Student: A phenylalanine on one of the target's helices lies against loops from both VH and VL of this antibody Fv. The target is a DUF4296 domain-containing protein from Sphingobacteriaceae.

Target: MRIFYSLFISLLVISACQSPKKEGAAIINLAALAALPLDTPIDQLAKDGEFIEVNLPAEARIDQLSQKDLSLLKAAAYRFYGHVTLVNNRYQVDIKEGKEINVEDDVVQAYIKALEETNNFADSLQREGQDIKLPEITDAYRNTLLK

Starting design: VH: QVQLVQSGAEVKKPGSSVKVSCKASGGTLSNFLVGWVRQAPGQGLEWVGSVNVTFGITNYARKFQGRVTITADKSSNIAYMELTSLRFEDTAVYYCARGGQLNPFAIPVPYTSAFDVWGQGTTVTVSS VL: QSALTQPPSASGSPGQSVTISCTGTYNDVGYYNYVSWYQQHAGKVPKLMIFEVSKRPSGVPDRFSGSKSGNTASLTVSGLQAEDEADYYCSSYDRKIYRVVFGGGTKLTVL

Modelled complex:
């Protein structure tokens, strides 16, 4: 089904539905995106510093996303996880809003909330005696997002 | 479309272990949640645990914690459930099921529920 | 793990509508939209009929519908047919214990 992506997408979509941004950042430079080749490398999208916005329908599922939307999500994730560290089996994030990495804020807030929920999951199961080790955010992991 | 084929029925003595396999064909287990659900004779469905195949992160029902190990091998497209210290009440049909597609680019948040593809089930009988 | 409460049985005549309830708490049914419904004919494997409260997988007829209100989810089978006779299970995710929960099941009889 869509446990991580559905939860992330659901949280993102819920945030977008409750507080959608209609400013110029939300209108993203469509001419620049339209000029990108369909096969534009994700690493170029992640590293060129341009604003990233992903407009998802309220009930979008991962299997219904276009290749372009998936590439934008990967590029946004690449930037975001550069600001995430694992300390004492909890993720910590050193940014608070999307403008710090030039990504639409609803996307970044959804990622932050997903990390918080992952931390709470790990804490809860550890208190119950399960041996849960969260994965490190390594350069190798981040580079898988660029493929 | 995707099919899950499980290993054959097992008859085990109390205190022993069983390992059930679940092989996917016509699709992949990579980037999916795989769950194990059992059903004792005349009883309802009971979740045993799941594995996030992308990160290898597992989540077990509390009653099985310490006795169950769920794994997946992406390269062979096989998931496994091993249950140890078997008891008479572990007699059940054990189903593997594939859950929703995971985002391999997000940190795993455990979710669950909508298992859309089910294996045929593996009967495990625990008797002396 | 939390159990979701279902009536142990339900029945209807062909052509009628039957609604099966699934009652939990805020933490499993109320908070998320992760309620699923499974159909299981005798001796068969479970089949997903409804996911995310109200969505149907491809191939499930639209006479199967789902909804929820507060902490109670409902499966409605309209235009009841003989082959609808089966056991029905609801399932959800408990946000406090981070685990899957199932209802006890409802045996639907077509009269």
């Amino acid at each position: 089904m869509r446990i991580f992506y559905s939860l992330f997408i659901s949280l993102l979509v819920i945030s977008a539905c409750q507080s959608p941004k209609k400013e110029g950042a939300a209108i993203i430079n469509l001419a620049a995106l339209a000029a990108l080749p369909l096969d534009t490398p994700i690493d170029q999208l992640a590293k060129d510093g341009e604003f990233i916005e992903v407009n998802l329908p309220a009930e979008a599922r991962i299997d219904q996303l276009s290749q372009k939307d998936l590439s934008l999500l990967k590029a946004a994730a690449y930037r975001f996880y550069g600001h995430v560290t694992l300390v004492n089996n909890r993720y910590q994030v050193d940014i608070k809003e999307g403008k710090e990495i030039n990504v639409e804020d609803d996307v970044v807030q959804a990622y932050i909330k997903a990390l918080e929920e992952t931390n709470n999951f790990a804490d809860s199961l550890q208190r119950e005696g399960q041996d849960i080790k969260l994965p490190e955010i390594t350069d190798a992991y981040r580079n898988t997002l660029l493929k | 479309q995707v099919q899950l084929v499980q290993s054959g029925a097992e008859v085990k003595k109390p205190g022993s272990s069983v390992k059930v396999s679940c092989k996917a064909s016509g699709g992949t287990l990579s980037n999916f949640l795989v769950g194990w659900v059992r059903q004792a004779p005349g009883q309802g469905l009971e979740w045993v645990g799941s594995v996030n195949v992308t990160f290898g992160i597992t989540n077990y029902a509390r009653k099985f914690q310490g006795r169950v190990t769920i794994t997946a091998d992406k390269s062979s497209n096989i998931a496994y459930m091993e249950l140890t210290s078997l008891r008479f009440e572990d007699t059940a049909v054990y189903y593997c099921a594939r859950g929703g597609q995971l985002n391999p680019f997000a940190i795993p948040v455990p979710y669950t529920s909508a298992f859309d593809v089910w294996g045929q089930g593996t009967t495990v009988t625990v008797s002396s | 793990q939390s159990a979701l409460t279902q009536p142990p049985s339900a029945s209807g005549s062909p052509g009628q509508s039957v609604t099966i309830s699934c009652t939990g708490t805020y933490n499993d049914v109320g908070y998320y939209n992760y309620v699923s419904w499974y159909q299981q004919h005798a001796g068969k494997v479970p089949k997903l009929m409804i996911f995310e409260v109200s969505k149907r997988p491809s191939g499930v007829p639209d006479r199967f519908s789902g909804s929820k209100s507060g902490n109670t989810a409902s499966l409605t089978v309209s235009g009841l047919q003989a082959e609808d006779e089966a056991d029905y299970y609801c399932s959800s995710y408990d946000r406090k214990i981070y685990r899957v929960v199932f209802g006890g099941g409802t045996k639907l009889t077509v009269l």

Tutor: That is Phe121. Numbering is sequential along each chain, and residues without a VH or VL label are the target's. Every structure and binding outcome here is predicted from modelled complexes, not measured.

Student: The first candidate changes VH glycine 99 to glutamine, VL phenylalanine 51 to isoleucine and VL arginine 99 to glutamate. The glycine has no steady contact, the phenylalanine grazes Arg61, and the arginine forms a salt bridge with Glu128. Is it predicted to improve on the start?

Tutor: No, it is a large step backward, with no reliable pose. Glutamate facing Glu128 may turn attraction into repulsion.

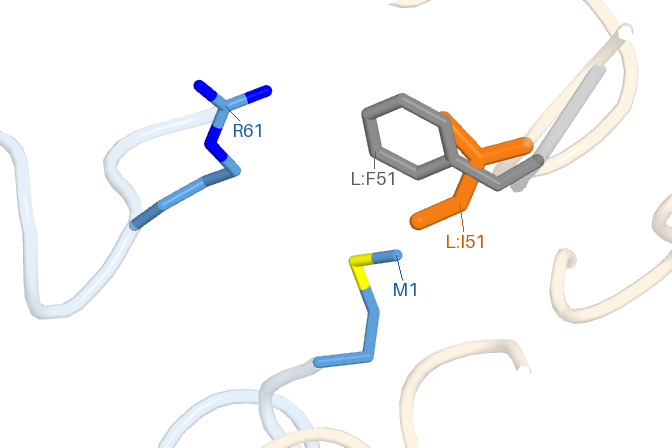
VL phenylalanine 51 to isoleucine, overlaid on the earlier pose near Met1 and Arg61, with the old side chain gray, the new orange and target residues blue. Dashes in these pictures mark polar contacts in a single prediction; the text follows the consensus of the predictions, so the two can differ.

Student: Take VH proline 108 to threonine, tyrosine 111 to phenylalanine and alanine 114 to serine. Only the proline has a steady contact, a backbone hydrogen bond to Thr118. Is predicted binding stronger?

Tutor: No, about the same. The pose shifts and the threonine only brushes Thr118, so that bond seems dispensable.

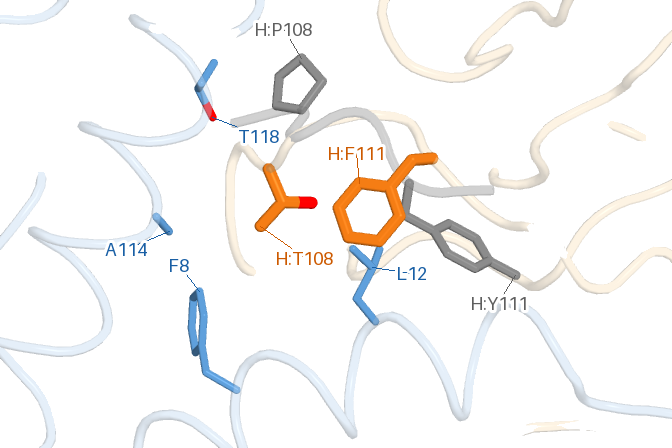
VH proline 108 to threonine and tyrosine 111 to phenylalanine, near target Phe8, Ala114 and Thr118.

Student: Suppose we change VH proline 108 to leucine, VH tyrosine 111 to arginine and VL tyrosine 34 to methionine. The VL tyrosine rests on Leu7. Is the modelled binder poorer?

Tutor: No, about as good. The leucine packs against Tyr91 and Thr118, perhaps offsetting the loss of Leu7 and of VH Ile107's contacts with Ile137 and Tyr141.

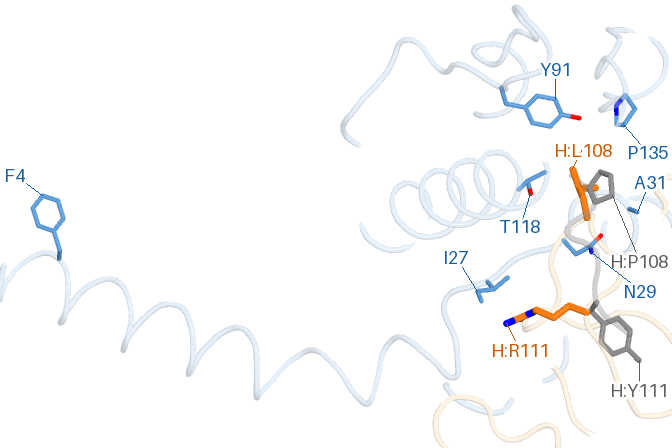
VH proline 108 to leucine and tyrosine 111 to arginine, near Ile27, Tyr91 and Thr118.

Student: Which way does predicted binding move with VH leucine 33 to glutamate, VH asparagine 59 to arginine and VL tyrosine 98 to glutamate? The leucine has no steady partner, the asparagine touches Phe121 and Leu125, and the tyrosine covers Asn120, Phe121 and Ser124.

Tutor: Sharply downward, with no trustworthy pose. The greasy surface around Phe121 probably suits charged groups poorly.

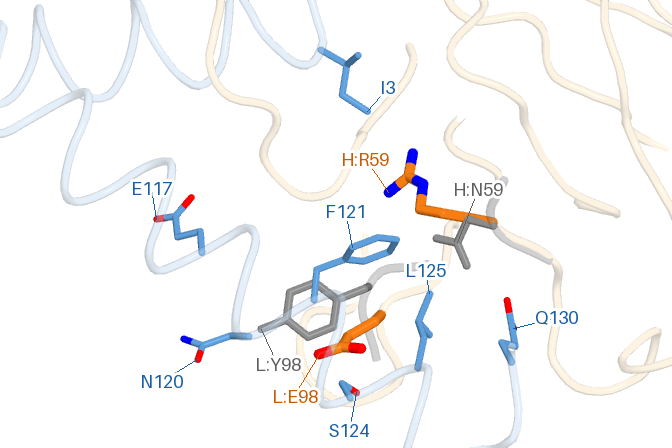
VL tyrosine 98 to glutamate and VH asparagine 59 to arginine, overlaid near Phe121, Ser124 and Leu125.

Student: Do VH asparagine 103 to tyrosine, VH tyrosine 111 to tryptophan and VL arginine 99 to glutamate cost predicted binding? Only the arginine has a firm partner, Glu128.

Tutor: Yes, binding is lost and the pose is uncertain. The charge reversal is again a suspect.

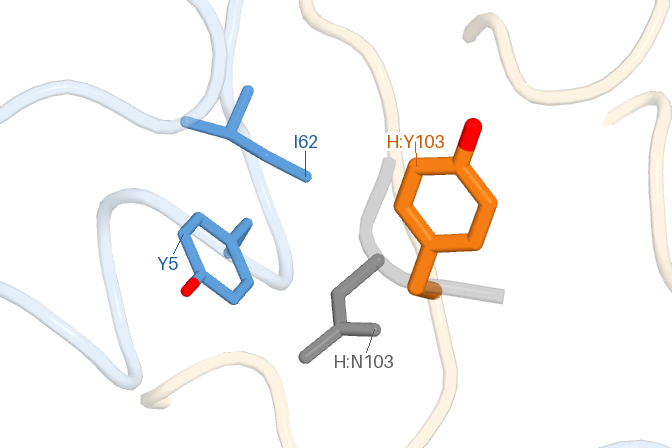
VH asparagine 103 to tyrosine, overlaid near Tyr5 and Ile62.

Student: Are VH threonine 58 to serine, VH asparagine 59 to leucine and VL arginine 99 to aspartate a predicted improvement? The threonine skims Phe121, Gln130 and Ile132; the others meet Phe121, Leu125 and Glu128 as before.

Tutor: No, a large setback, without a dependable pose. Every acid tried opposite Glu128 accompanies a loss, which suggests repulsion, though none comes alone.

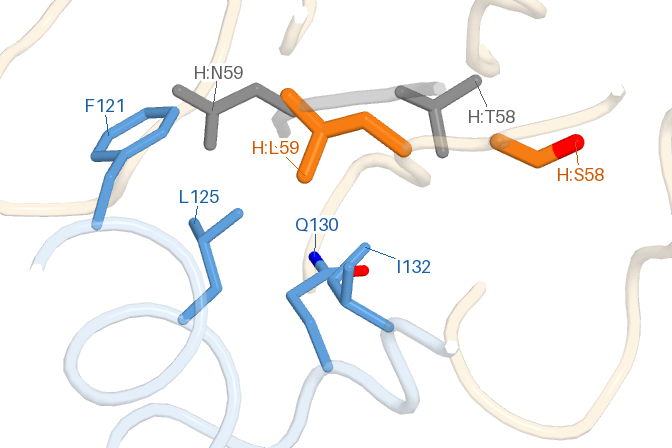
VH asparagine 59 to leucine and threonine 58 to serine, near Phe121, Leu125 and Ile132.

Student: Consider VH asparagine 52 to tryptophan, isoleucine 57 to methionine and proline 110 to lysine. The asparagine has no steady contact, the isoleucine touches Phe121 and Pro135, and the proline Phe121. Stronger in the model?

Tutor: No, weaker. The methionine moves to Ile132 and Leu134, the lysine leaves Phe121, and VH Ile107 loses its packing on Tyr81, Ile137 and Tyr141. Uncovering these hydrophobic surfaces is the likely cost.

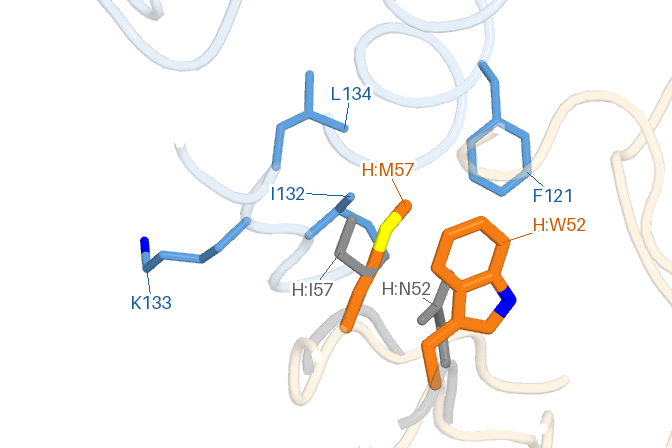
VH isoleucine 57 to methionine and asparagine 52 to tryptophan, near Phe121, Ile132 and Leu134.

Student: Suppose we have VH glutamine 101 to lysine, proline 104 to aspartate and proline 108 to leucine. These currently touch Ile62, graze Tyr141 and bond to Thr118, respectively. Is predicted binding poorer?

Tutor: No, better, and this becomes the best design so far. The aspartate forms a salt bridge with Lys74, the leucine meets target Ala114, and the lysine has no steady contact. The pose shifts, bringing VH Phe105 onto target Tyr111. The charge pair plausibly helps, but the substitutions share the credit.

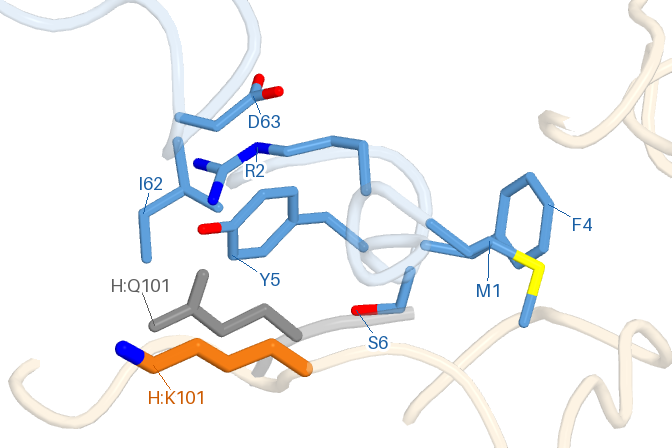
VH glutamine 101 to lysine, near Tyr5, Ile62 and Asp63.

Student: From there, where does predicted binding go with VH phenylalanine 32 to valine, threonine 58 to leucine and valine 109 to leucine? The phenylalanine has no steady contact, the threonine brushes Phe121 and Ile132, and the valine lies on Phe121.

Tutor: Downward, in a different pose. VH Leu109 still meets Phe121, and the contacts don't explain the decline.

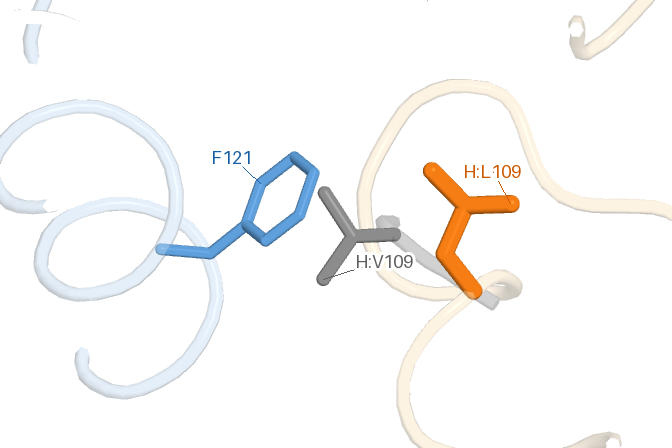
VH valine 109 to leucine, beside Phe121.

Student: Is there a predicted cost to VH phenylalanine 105 to arginine, VL tyrosine 34 to leucine and VL tyrosine 98 to histidine? The phenylalanine nestles against Leu70, Leu73, Lys74 and target Tyr111. VL Tyr34 now has no steady contact, and VL Tyr98 touches Phe121 and Ser124.

Tutor: Yes, binding falls and the pose changes. The histidine keeps Phe121, but the arginine finds no partner. A positive charge probably fits badly among leucines and beside Lys74.

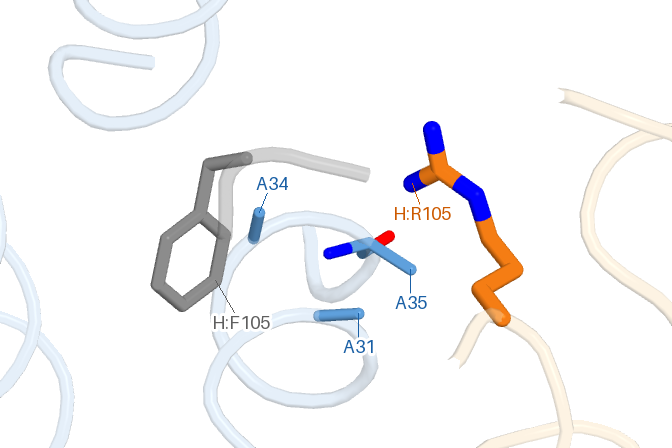
VH phenylalanine 105 to arginine, near Ala31, Ala34 and Ala35.

Student: Do VH threonine 58 to serine, leucine 102 to isoleucine and tyrosine 111 to phenylalanine improve the prediction? The threonine skims Phe121 and Ile132, the leucine has no steady contact, and the tyrosine grazes Glu117.

Tutor: No, it is roughly equal. The isoleucine and phenylalanine both reach Leu7, while VH Tyr60 loses its backbone bond to Gln130, possibly an even trade.

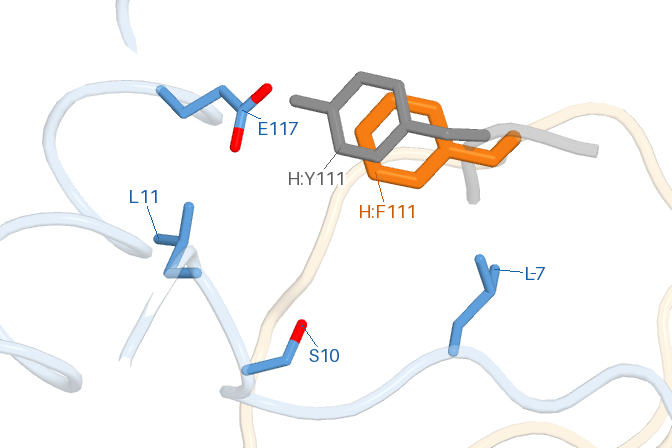
VH tyrosine 111 to phenylalanine, near Leu7, Leu11 and Glu117.

Student: Take VH isoleucine 107 to phenylalanine, VH aspartate 116 to lysine and VL isoleucine 97 to leucine. VH Ile107 packs against Tyr81, Tyr91 and Tyr141, its backbone bonding to Tyr81. The aspartate has no steady contact, and VL Ile97 brushes Leu125. Is predicted binding stronger?

Tutor: No, much weaker. In a different pose, the phenylalanine lies on Pro135 instead. Its ring may be too bulky for the space among the tyrosines.

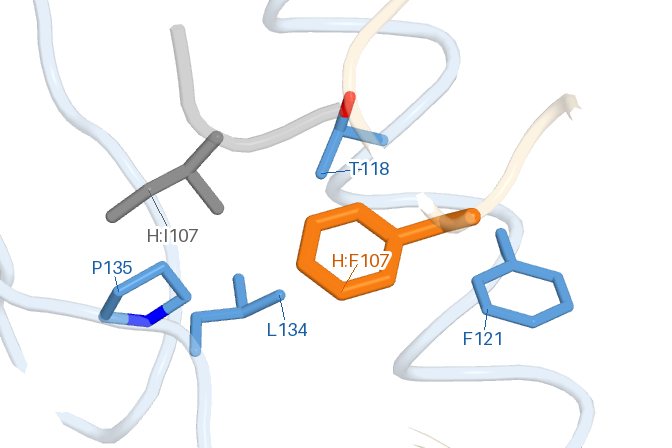
VH isoleucine 107 to phenylalanine, near Phe121, Leu134 and Pro135.

Student: Suppose VH aspartate 104 to tyrosine, VH phenylalanine 105 to serine and VL tyrosine 98 to tryptophan replace the Lys74 bridge, the ring by Leu70 and the ring on Phe121. Is the modelled binder poorer?

Tutor: Yes, far poorer, in another pose. The tryptophan keeps Phe121, but neither VH residue holds the target. Losing neighbouring charged and hydrophobic anchors probably explains it.

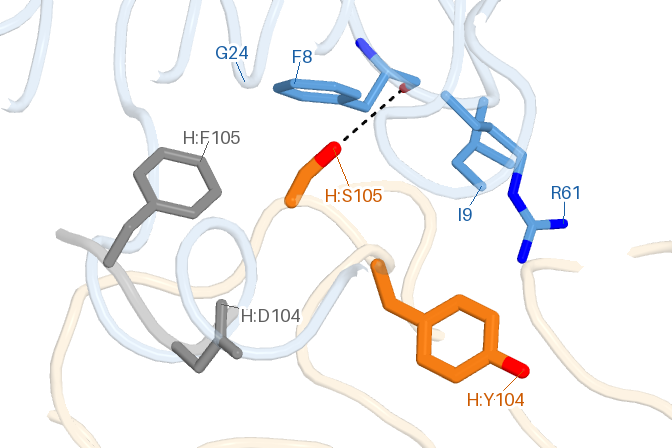
VH phenylalanine 105 to serine and aspartate 104 to tyrosine, near Phe8, Ile9 and Arg61.

Student: Which direction is predicted for VH leucine 102 to isoleucine, asparagine 103 to tyrosine and alanine 106 to leucine? The leucine has no steady contact, the asparagine grazes Ile62, and the alanine touches target Tyr111.

Tutor: Upward, making this the best design so far. The tyrosine packs against Ile62, the new leucine spans Phe8 and target Tyr111, and the isoleucine has no steady contact. After a shift, the backbones of VH Asp104 and Phe105 bond to Tyr141 and Tyr81, respectively. The larger side chains likely bury more hydrophobic surface. This tyrosine also appears in an earlier loss, so its companions seem to matter.

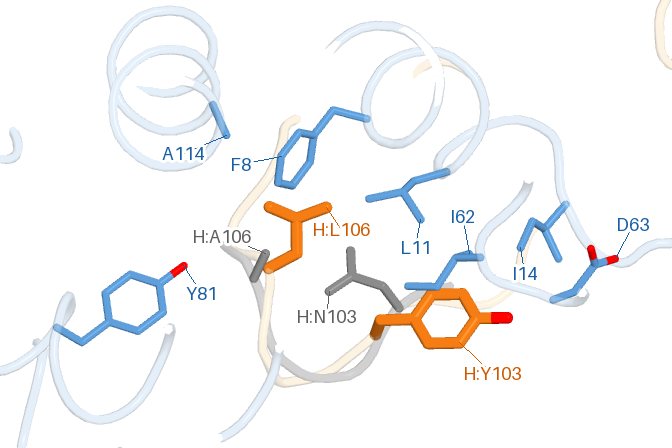
VH alanine 106 to leucine and asparagine 103 to tyrosine, near Phe8, Ile62 and Tyr81.

Student: On that design, do VH phenylalanine 105 to leucine, VH leucine 106 to isoleucine and VL tyrosine 98 to phenylalanine cost predicted binding? They alter the contacts around Leu70, Phe8 and Phe121, respectively.

Tutor: Yes, a great deal. The VL ring stays on Phe121, but both VH residues disengage, and the Lys74 bridge and VH Ile107's hold on Tyr81 go too. Shape appears to matter as well as hydrophobicity.

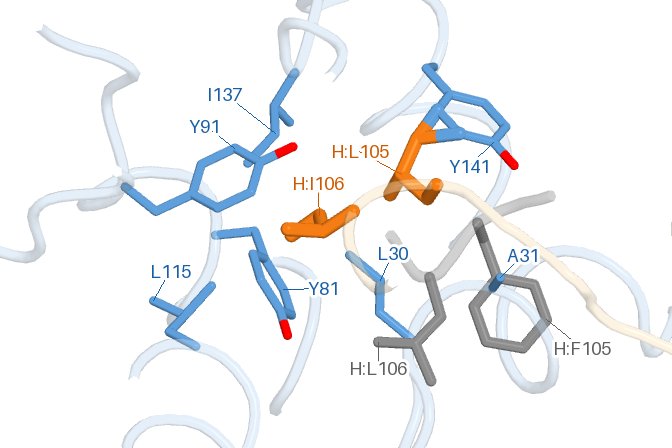
VH phenylalanine 105 to leucine and leucine 106 to isoleucine, near Tyr81, Tyr91 and Tyr141.

Student: Are VH tyrosine 103 to asparagine, aspartate 104 to proline and proline 110 to phenylalanine a predicted improvement? The tyrosine covers Ile62, the aspartate pairs with Lys74, and the proline now lacks a steady contact.

Tutor: No, a step backward. The new residues reach Ala34, Leu38 and Phe121, respectively, but the bridge disappears and VH Phe105 loses Ile62, Leu70 and target Tyr111. Those losses probably outweigh the gains.

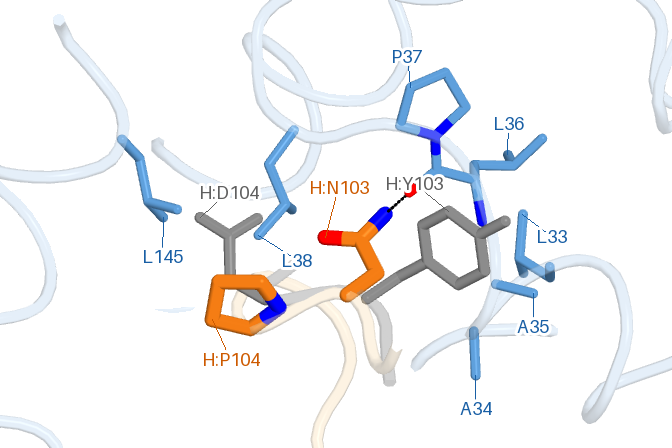
VH aspartate 104 to proline and tyrosine 103 to asparagine, near Ala34, Leu38 and Leu145.

Student: Consider VH tyrosine 103 to glutamate, VH leucine 108 to proline and VL lysine 55 to phenylalanine. The tyrosine touches Ile62, the leucine target Ala114, and the lysine sits near the like-charged Arg61. Is predicted binding stronger?

Tutor: No, weaker, despite removing that like charge. The proline regains its Thr118 bond, but VH Val109 leaves Phe121. The glutamate still meets Ile62, presumably a poor partner for an acid.

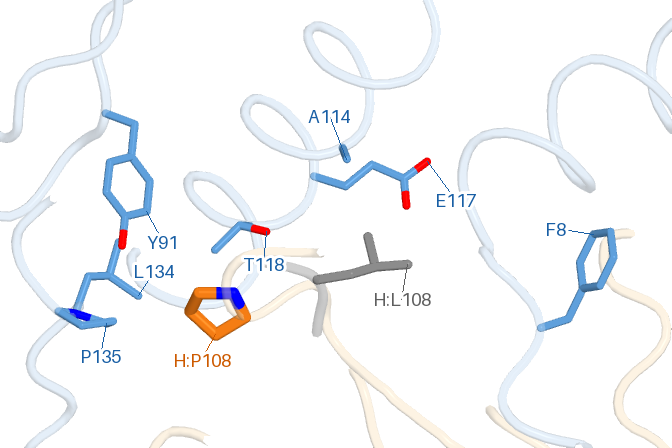
VH leucine 108 to proline, near target Ala114, Thr118 and Pro135.

Student: Which design is best overall?

Tutor: The one carrying VH Lys101, Ile102, Tyr103, Asp104, Leu106 and Leu108, all in the third VH loop. It is predicted to bind far better than the start, with moderate confidence in the interface.

Final design: VH: QVQLVQSGAEVKKPGSSVKVSCKASGGTLSNFLVGWVRQAPGQGLEWVGSVNVTFGITNYARKFQGRVTITADKSSNIAYMELTSLRFEDTAVYYCARGGKIYDFLILVPYTSAFDVWGQGTTVTVSS VL: QSALTQPPSASGSPGQSVTISCTGTYNDVGYYNYVSWYQQHAGKVPKLMIFEVSKRPSGVPDRFSGSKSGNTASLTVSGLQAEDEADYYCSSYDRKIYRVVFGGGTKLTVL

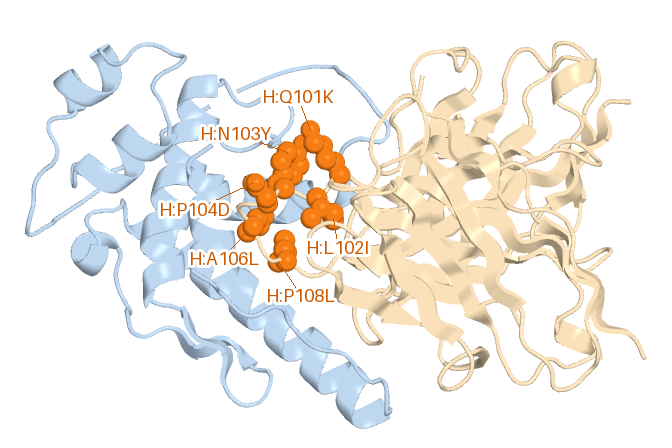
The whole final complex, target pale blue and binder pale orange, with changed side chains as orange spheres.

Student: What does this target want from a binder?

Tutor: The predictions favor a mostly hydrophobic third VH loop: Tyr103 on target Ile62, Phe105 against target Leu70 and Leu73, Leu106 on target Phe8, and Ile107 among the target's tyrosines. Phe121 suits uncharged neighbours, namely VH Ile57, Asn59 and Val109 and VL Tyr98. Complementary charges flank these patches, with VH Asp104 facing Lys74 and VL Arg99 facing Glu128.

They disfavor acids at VL 99, charges against Phe121, and reshaping VH 105 to 107. Because substitutions always come in groups, each single-position preference remains an inference.